Side-chain replacements in a nanobody directed at an ABM domain-containing protein

A threonine in one of the target's helices lay at the centre of the site, flanked by a phenylalanine, several charged residues and a neighbouring loop. The target was an ABM domain-containing protein from a marine metagenome, possibly one domain of a longer chain, and the binder was a nanobody. All structures were computed, and all binding changes were predictions drawn from them, not measurements. Numbering ran sequentially along each chain, without an antibody scheme.

Target sequence: MKYAVMTTWKHTTPIDWDDMKATITGLPVGTRIQWFEINEHNHGSFGTYASQEVYEDFKATIAAYRKEQIGSREIEMTMEAVGPIHVDVEN

Starting nanobody: EVQLVESGGGVVQPGGSLRLSCVASRITIRLNIMAWYRQTPGNQRDWLATIFGNGGTLYADSVKGRFTVSRDNAKNTVYLQMNSLRPEDTALYYCRDFTYGYWGQGTLVTVSS

A model of the two together, with the target as the first chain:
Amino acid sequence: MKYAVMTTWKHTTPIDWDDMKATITGLPVGTRIQWFEINEHNHGSFGTYASQEVYEDFKATIAAYRKEQIGSREIEMTMEAVGPIHVDVEN
Amino acid sequence: EVQLVESGGGVVQPGGSLRLSCVASRITIRLNIMAWYRQTPGNQRDWLATIFGNGGTLYADSVKGRFTVSRDNAKNTVYLQMNSLRPEDTALYYCRDFTYGYWGQGTLVTVSS
Repeated sequence: MKYAVMTTWKHTTPIDWDDMKATITGLPVGTRIQWFEINEHNHGSFGTYASQEVYEDFKATIAAYRKEQIGSREIEMTMEAVGPIHVDVEN
Repeated sequence: EVQLVESGGGVVQPGGSLRLSCVASRITIRLNIMAWYRQTPGNQRDWLATIFGNGGTLYADSVKGRFTVSRDNAKNTVYLQMNSLRPEDTALYYCRDFTYGYWGQGTLVTVSS
């Protein structure tokens, strides 16, 4: 069963989207992550993982990555929601 | 059959060093996100270090400054250099491929006087 992870963040400096786009290789198979702009000082992410186990195994790496980003940029997580995906519809 | 095979574990005195290897077969790990974990009896596996396809590395606070993860793409191998070992580092050490979701079988490290 796929697993969802959604976050929002606030920050003093707007996100450099080109820099963010350049960073990602080798994510777990079946993983999709979308980063989106909310406004100049807030952004979000929506990710799906192939299962909760895939997310939980990757979770420590994600947490360490976030900690380094918070430490090097003035950015703070404002929300995190996680859970199993029961309905997945695509046209 | 895809395999990740860890080696290099053993018995070492406190303050000693070991280098673990994780050799992949039947997959190429060149761009994969690879990680090291360890496990003590009765506990879940603890994340230690991750290496990304671009060479970037991250470490758990408990091992930062003492452990170094690295990759040799020509040998299809990931390493964990462990320095200044402590008795609490005694554990079964596992290699993980996050991209395809494979685990190794583990190699035992015992740190004792």

In the starting model, the target's Thr61 was surrounded by the binder's Trp47 (framework), Thr50 and Phe52 (CDR2). The target's Asp57 and Lys67 formed salt bridges with the binder's Arg96 and Asp61, respectively, and its loop from Gly26 to Val29 met CDR1 and CDR3. Each step was made on, and compared with, the best design so far. All replacements were in the binder.

In step 1, the binder was altered by I33Y, F52I and Y100F, and its predicted grip loosened. Ile33 in CDR1 had rested against the target's Gly26, Leu27 and Phe58, Phe52 against Thr61, and Tyr100 in CDR3 against Val29. The variant could not be placed reliably, so its contacts offered no explanation.

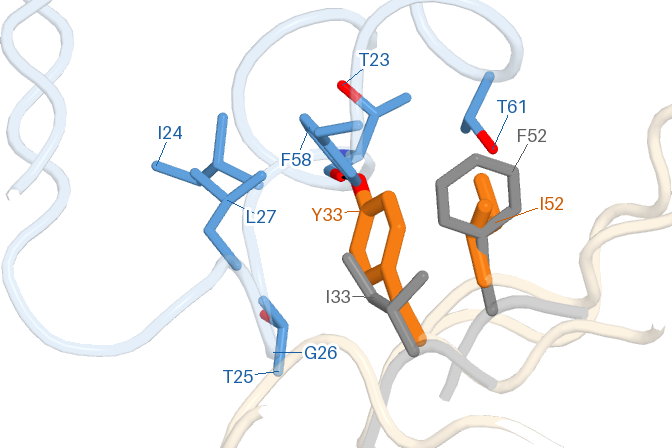
I33Y and F52I near target Gly26, Leu27, Phe58 and Thr61, with old side chains gray, new ones orange and target residues blue. Only one of the repeated predictions is pictured each time, with dashes for its possible hydrogen bonds; the text counts only contacts that most of the models share.

In step 2, the G56H variant's modelled affinity seemed higher than that of the starting design. Glycine at this CDR2 position had made no lasting contact, whereas histidine hydrogen-bonded to the target's Glu68. The gain probably came from giving that carboxylate a donor, although the binder's Ile33 also reached target Thr25. G56H was carried forward.

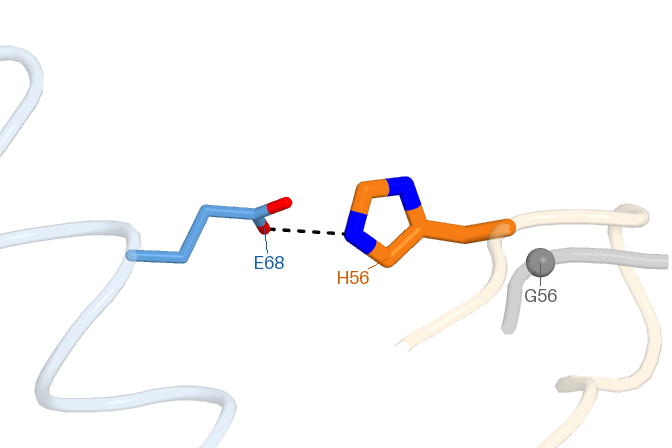
G56H beside target Glu68.

Step 3, L31M with T50N, was expected to weaken the complex. In CDR1, Met31 lost the backbone hydrogen bond that Leu31 had made to the target's Thr25. Asn50 still hydrogen-bonded to target Thr61 but no longer fitted closely against it. The framework also lost its links to the target's Asp57, Ala60 and Lys67, suggesting a shift in the whole interface.

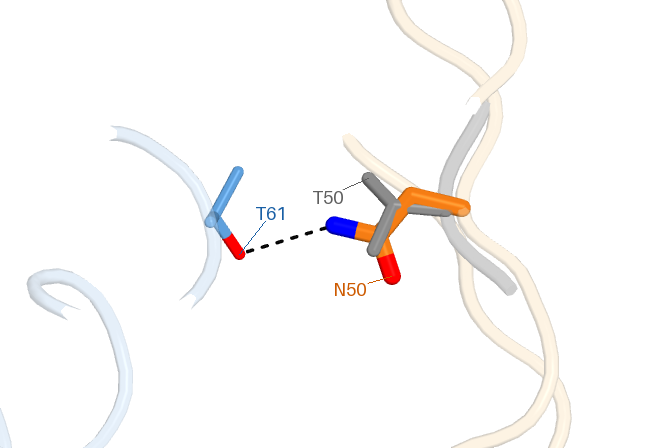
T50N beside target Thr61.

With L58N in step 4, predicted binding suffered greatly. Leu58 in CDR2 had covered the target's Ala64 and Tyr65, and asparagine retained only Ala64. A shorter, polar amide was presumably a poor match for this nonpolar face of the helix.

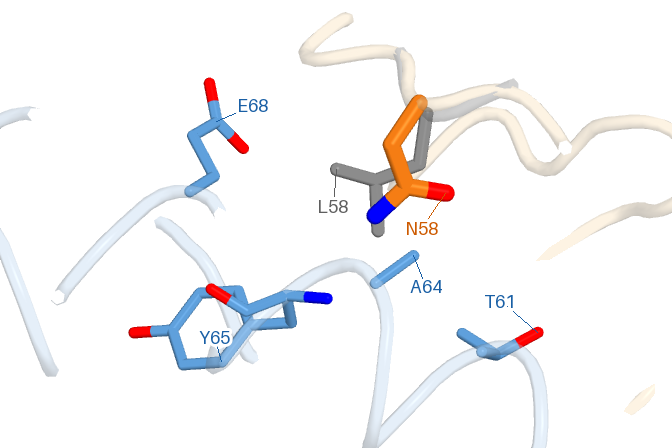
L58N with target Thr61, Ala64, Tyr65 and Glu68.

Step 5 combined I33Y, F52W and T99L, which made computed binding much worse. No dependable pose emerged. Larger rings at 33 and 52 may have crowded the target's loop and Thr61, while leucine lacked the hydroxyl with which Thr99, in CDR3, had hydrogen-bonded to the backbone of target Gly26.

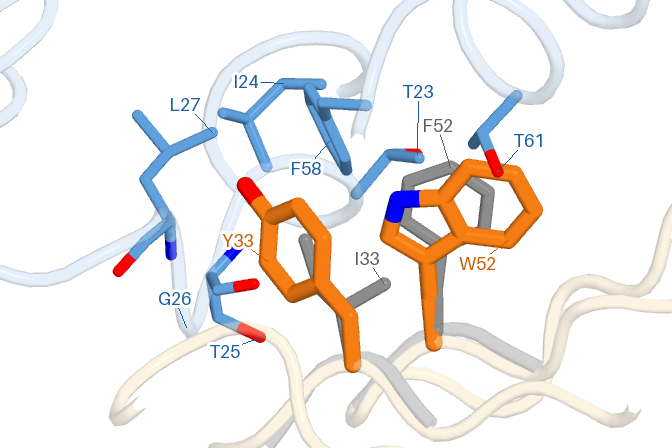
I33Y and F52W overlaid on the earlier design's pose, near target Gly26, Leu27, Phe58 and Thr61.

When I33M, R96H and Y100Q were applied in step 6, predicted binding stayed about flat, and they were not kept. Met33 preserved contact with the target's Gly26, Leu27 and Phe58. In CDR3, His96 gave up the salt bridge to target Asp57, and Gln100 only grazed Val29. Either those interactions mattered little or new contacts with target Thr61, from the binder's Trp47 and Phe98, offset their loss.

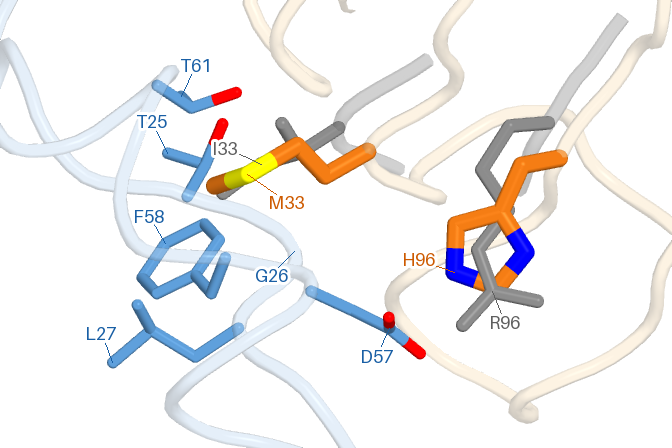
I33M and R96H with target Gly26, Leu27, Asp57 and Phe58.

In step 7, the binder received F98K and Y100W, and its modelled grip slackened sharply. Phe98 in CDR3 had lain against the target's Asp57 and Phe58. A charge beside that phenylalanine, or a bulkier ring beside target Val29, could have been disruptive, but the pose was too uncertain to tell.

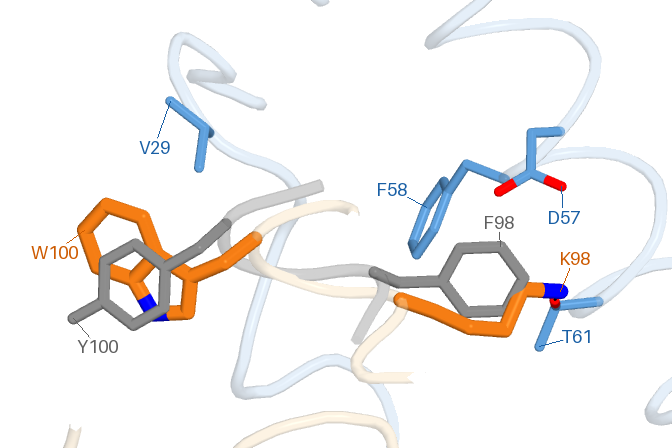
F98K and Y100W with target Val29, Asp57, Phe58 and Thr61.

The step 8 variant, with L31R, N54D and Y100F, had much the same predicted affinity as the best design so far and was set aside. Arg31 lost the backbone hydrogen bond to the target's Thr25, and Asp54 in CDR2 lost asparagine's hydrogen bond to Thr23, so neither bond appeared essential. Phe100 still lay against target Val29 without tyrosine's hydroxyl.

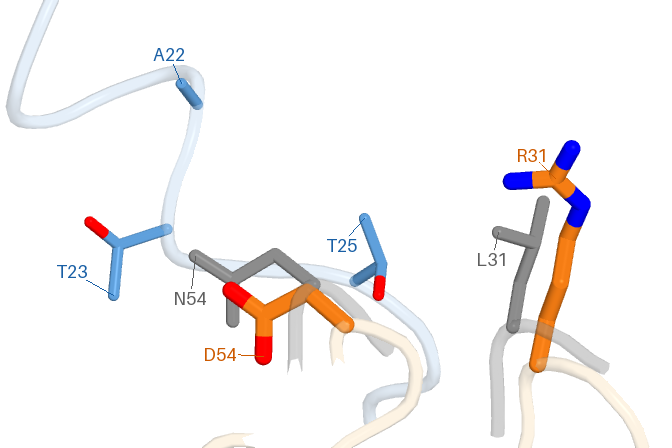
N54D and L31R near target Ala22, Thr23 and Thr25.

N54V, in step 9, was expected to leave the complex essentially unchanged and was not retained. Valine stayed against the target's Thr23 but could not hydrogen-bond to it. At this spot, nonpolar contact apparently served about as well as the amide.

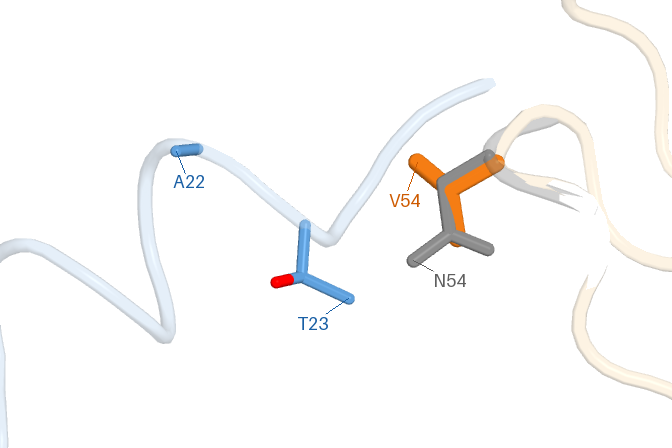
N54V beside target Ala22 and Thr23.

With L58Y and F98L in step 10, computed binding declined. Tyr58 kept the target's Ala64 and Tyr65 and extended to Glu68, but the binder's His56 lost its hydrogen bond to that glutamate, perhaps displaced by the ring. Leu98 retained target Phe58 and let go of Asp57. Neither replacement could be blamed alone.

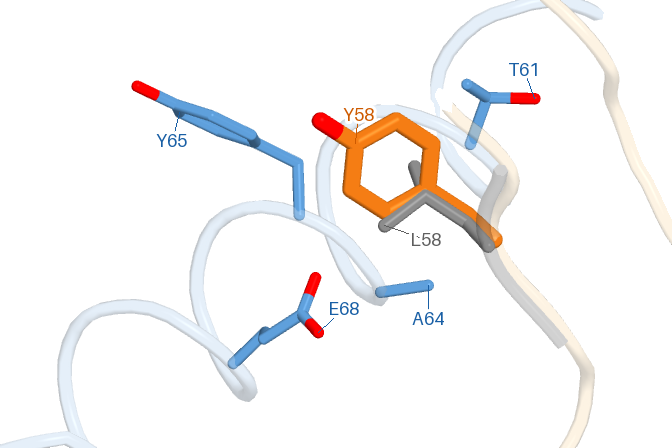
L58Y with target Thr61, Ala64, Tyr65 and Glu68.

Step 11 paired F52R with G53P, which greatly worsened predicted binding and left no trustworthy pose. Arginine put a charge where a ring had covered the target's Thr61. Proline replaced a glycine that had only brushed target Thr25, and may have constrained the CDR2 backbone unfavourably.

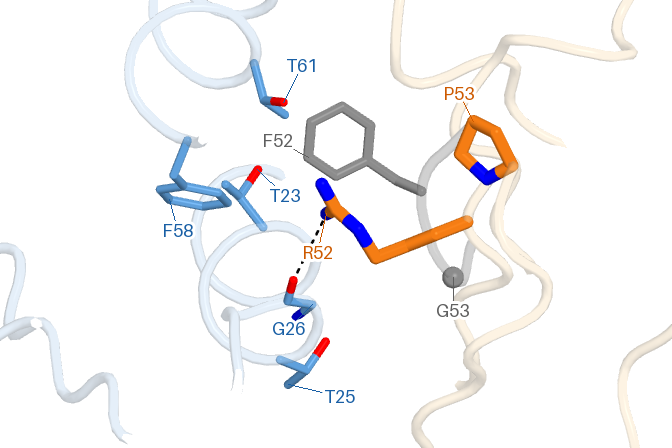
F52R and G53P near target Thr23, Thr25, Phe58 and Thr61.

When T50N, F52L and T99R were introduced in step 12, modelled binding fell steeply. Asn50 kept threonine's contacts with the target's Thr61, but Leu52 scarcely reached that residue. Arg99 preserved the main-chain hydrogen bond with target Val29, while exchanging the contacts with Gly26 for a hydrogen bond to the Leu27 backbone. The losses at 52 and 99 were both plausible causes.

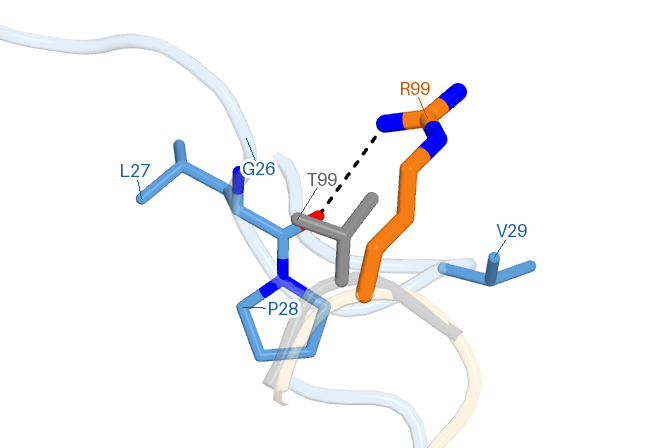
T99R along the target loop from Gly26 to Val29.

In step 13, the binder was altered by T50S and F98M, and its predicted grip tightened. Serine maintained the hydrogen bond and close fit with the target's Thr61, while Met98 kept Phe58 and released Asp57. The binder's Trp47 and Arg96 settled against target Thr61 and Asp57, respectively, possibly because the slimmer side chains left more room. Both replacements were carried forward, their contributions unresolved.

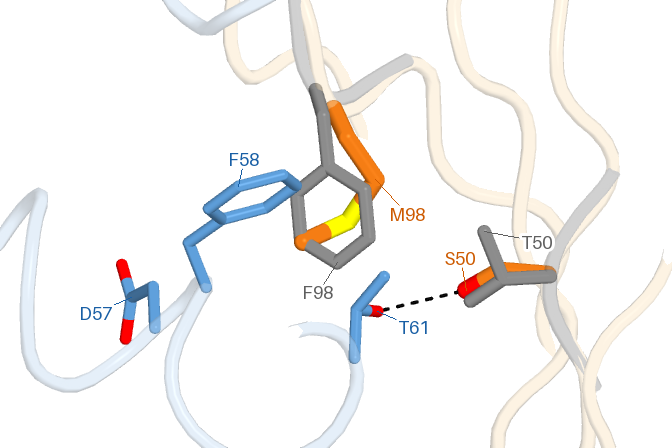
F98M and T50S with target Asp57, Phe58 and Thr61.

The step 14 variant, carrying L31Q and T99I, seemed to have lower affinity in the model. Position 31 was marginal to the interface before and after. Ile99 kept its place against the target's Gly26 and the main-chain bond with Val29, but lost the hydrogen bond to the Gly26 backbone. The missing hydroxyl was therefore the likelier cause.

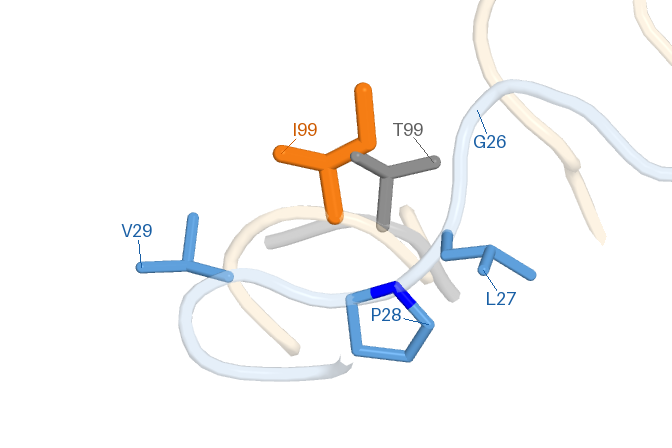
T99I beside target Gly26, Leu27, Pro28 and Val29.

Step 15, F52V with H56Y, was expected to weaken the complex. Tyr56 still hydrogen-bonded to the target's Glu68 and added contact with Tyr65, and the binder's Lys64 gained a salt bridge to Glu68. Valine, however, no longer reached target Thr61. Losing the ring at 52 may have outweighed the gains along the helix.

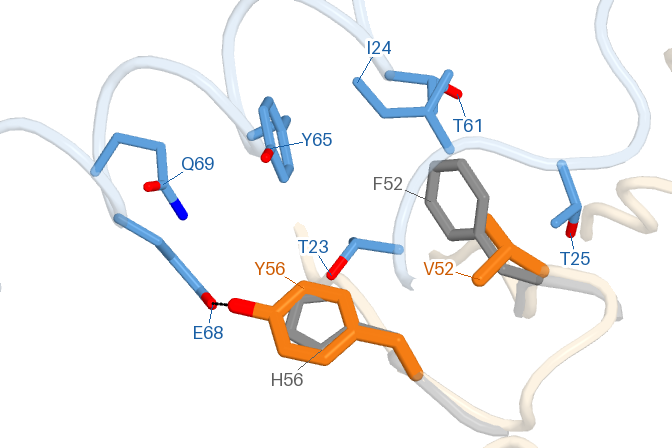
H56Y and F52V with target Thr23, Thr25, Thr61, Tyr65 and Glu68.

With L31Y and L58I in step 16, predicted binding suffered. Tyr31 gained a main-chain hydrogen bond with the target's Gly26, and Ile58 touched the same target residues as leucine had: Thr61, Ala64 and Tyr65. The contacts did not account for the decline.

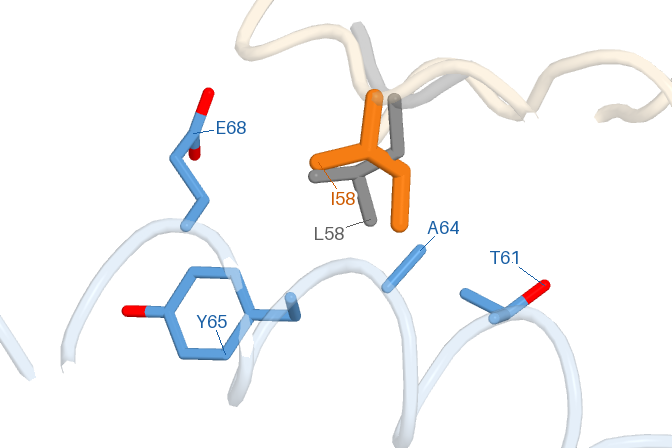
L58I with target Thr61, Ala64, Tyr65 and Glu68.

Step 17 brought together L31R, N54V and R96F, which improved computed binding. Arg31 only skimmed the target's Gly26, and Val54 gave up asparagine's hydrogen bond to the backbone of target Ala22. Phe96 lay against target Asp57 without the salt bridge. The binder's Phe52, Leu58 and Met98 gained contact with target Thr23, Glu68 and Thr61, respectively, though Ile33 lost Leu27 and Phe58. Earlier neutral results with L31R and N54V pointed towards R96F, but it was never tested alone. All three were carried forward.

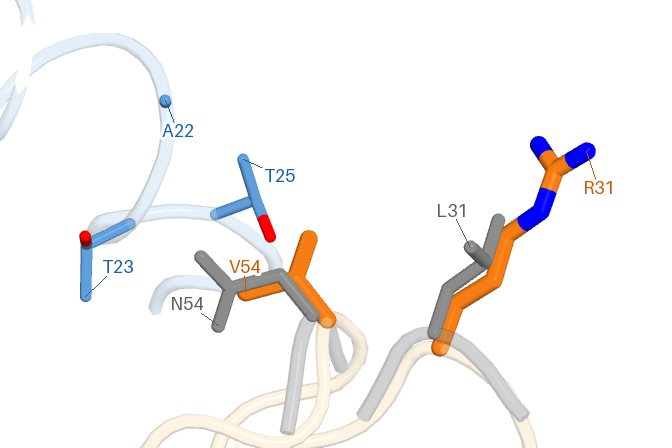
N54V and L31R near target Ala22, Thr23 and Thr25.

When M98V was applied in step 18, predicted binding remained about level, and methionine was kept. Valine still met the target's Phe58 but fell short of Thr61, to which the binder's Trp47 also lost its hydrogen bond. Nonpolar contact with Phe58 appeared to be enough at this position.

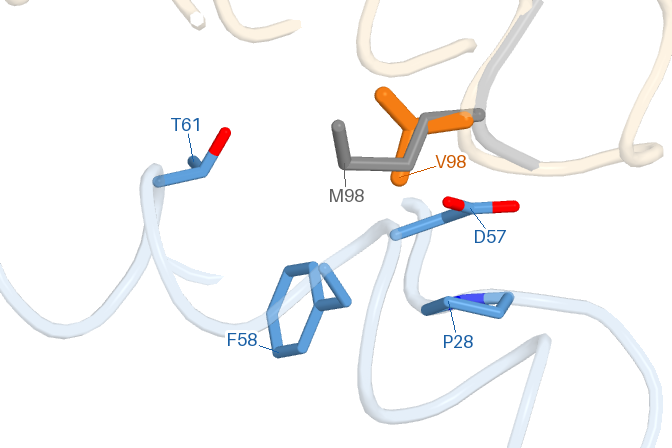
M98V with target Pro28, Asp57, Phe58 and Thr61.

In step 19, the binder received S50R and T99V, and its modelled grip loosened severely. No reliable pose was found. Arginine may have been too large for serine's place against the target's Thr61, and valine, though shaped like threonine, lacked a hydroxyl for the backbone of target Gly26.

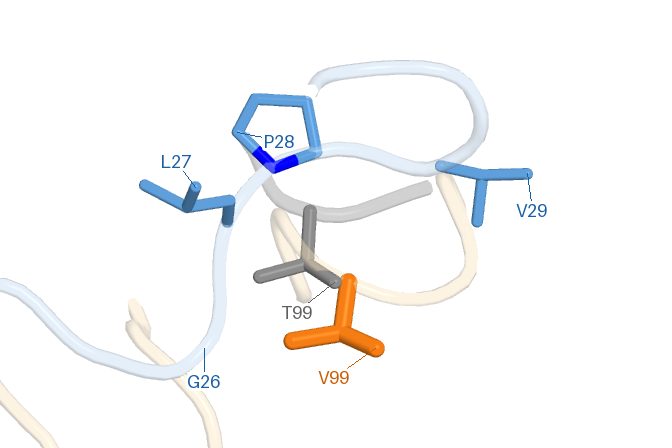
T99V along the target loop from Gly26 to Val29.

The best design overall was that of step 17, carrying L31R, T50S, N54V, G56H, R96F and F98M. It had a confidently modelled interface and was predicted to bind far better than the starting nanobody.

Final nanobody: EVQLVESGGGVVQPGGSLRLSCVASRITIRRNIMAWYRQTPGNQRDWLASIFGVGHTLYADSVKGRFTVSRDNAKNTVYLQMNSLRPEDTALYYCFDMTYGYWGQGTLVTVSS

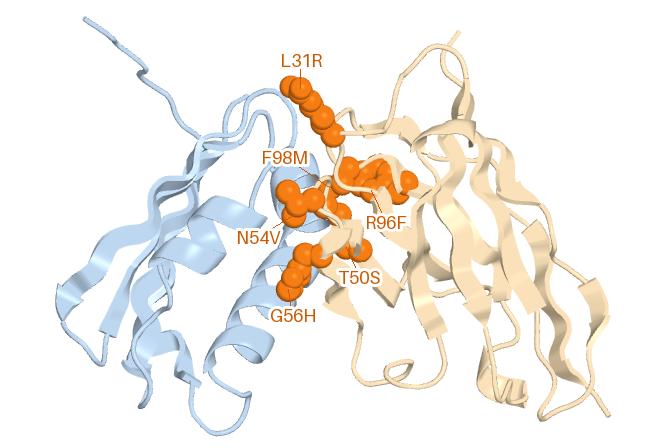
The final complex, with the target pale blue, the binder pale orange and side chains differing from the start as orange spheres.

Overall, the predictions favoured enclosing the target's Thr61 with the binder's Trp47, a small hydroxyl side chain at 50 and phenylalanine at 52. Along the same helix, they favoured leucine at 58 over target Ala64 and Tyr65, and a donor such as histidine at 56 for Glu68. Target Phe58 suited a nonpolar residue at 98, and the target's loop suited threonine at 99, bonded to the backbone of Gly26 and Val29. Target Asp57 did not require a salt bridge, and binder positions 31, 54 and 100 tolerated some variation.

The clearest thing to avoid was a polar residue such as asparagine at binder position 58. The predictions also disfavoured every variant that replaced Phe52 or Thr99, or that placed tyrosine at 33, asparagine or arginine at 50, or lysine at 98, although those replacements were only ever made alongside others.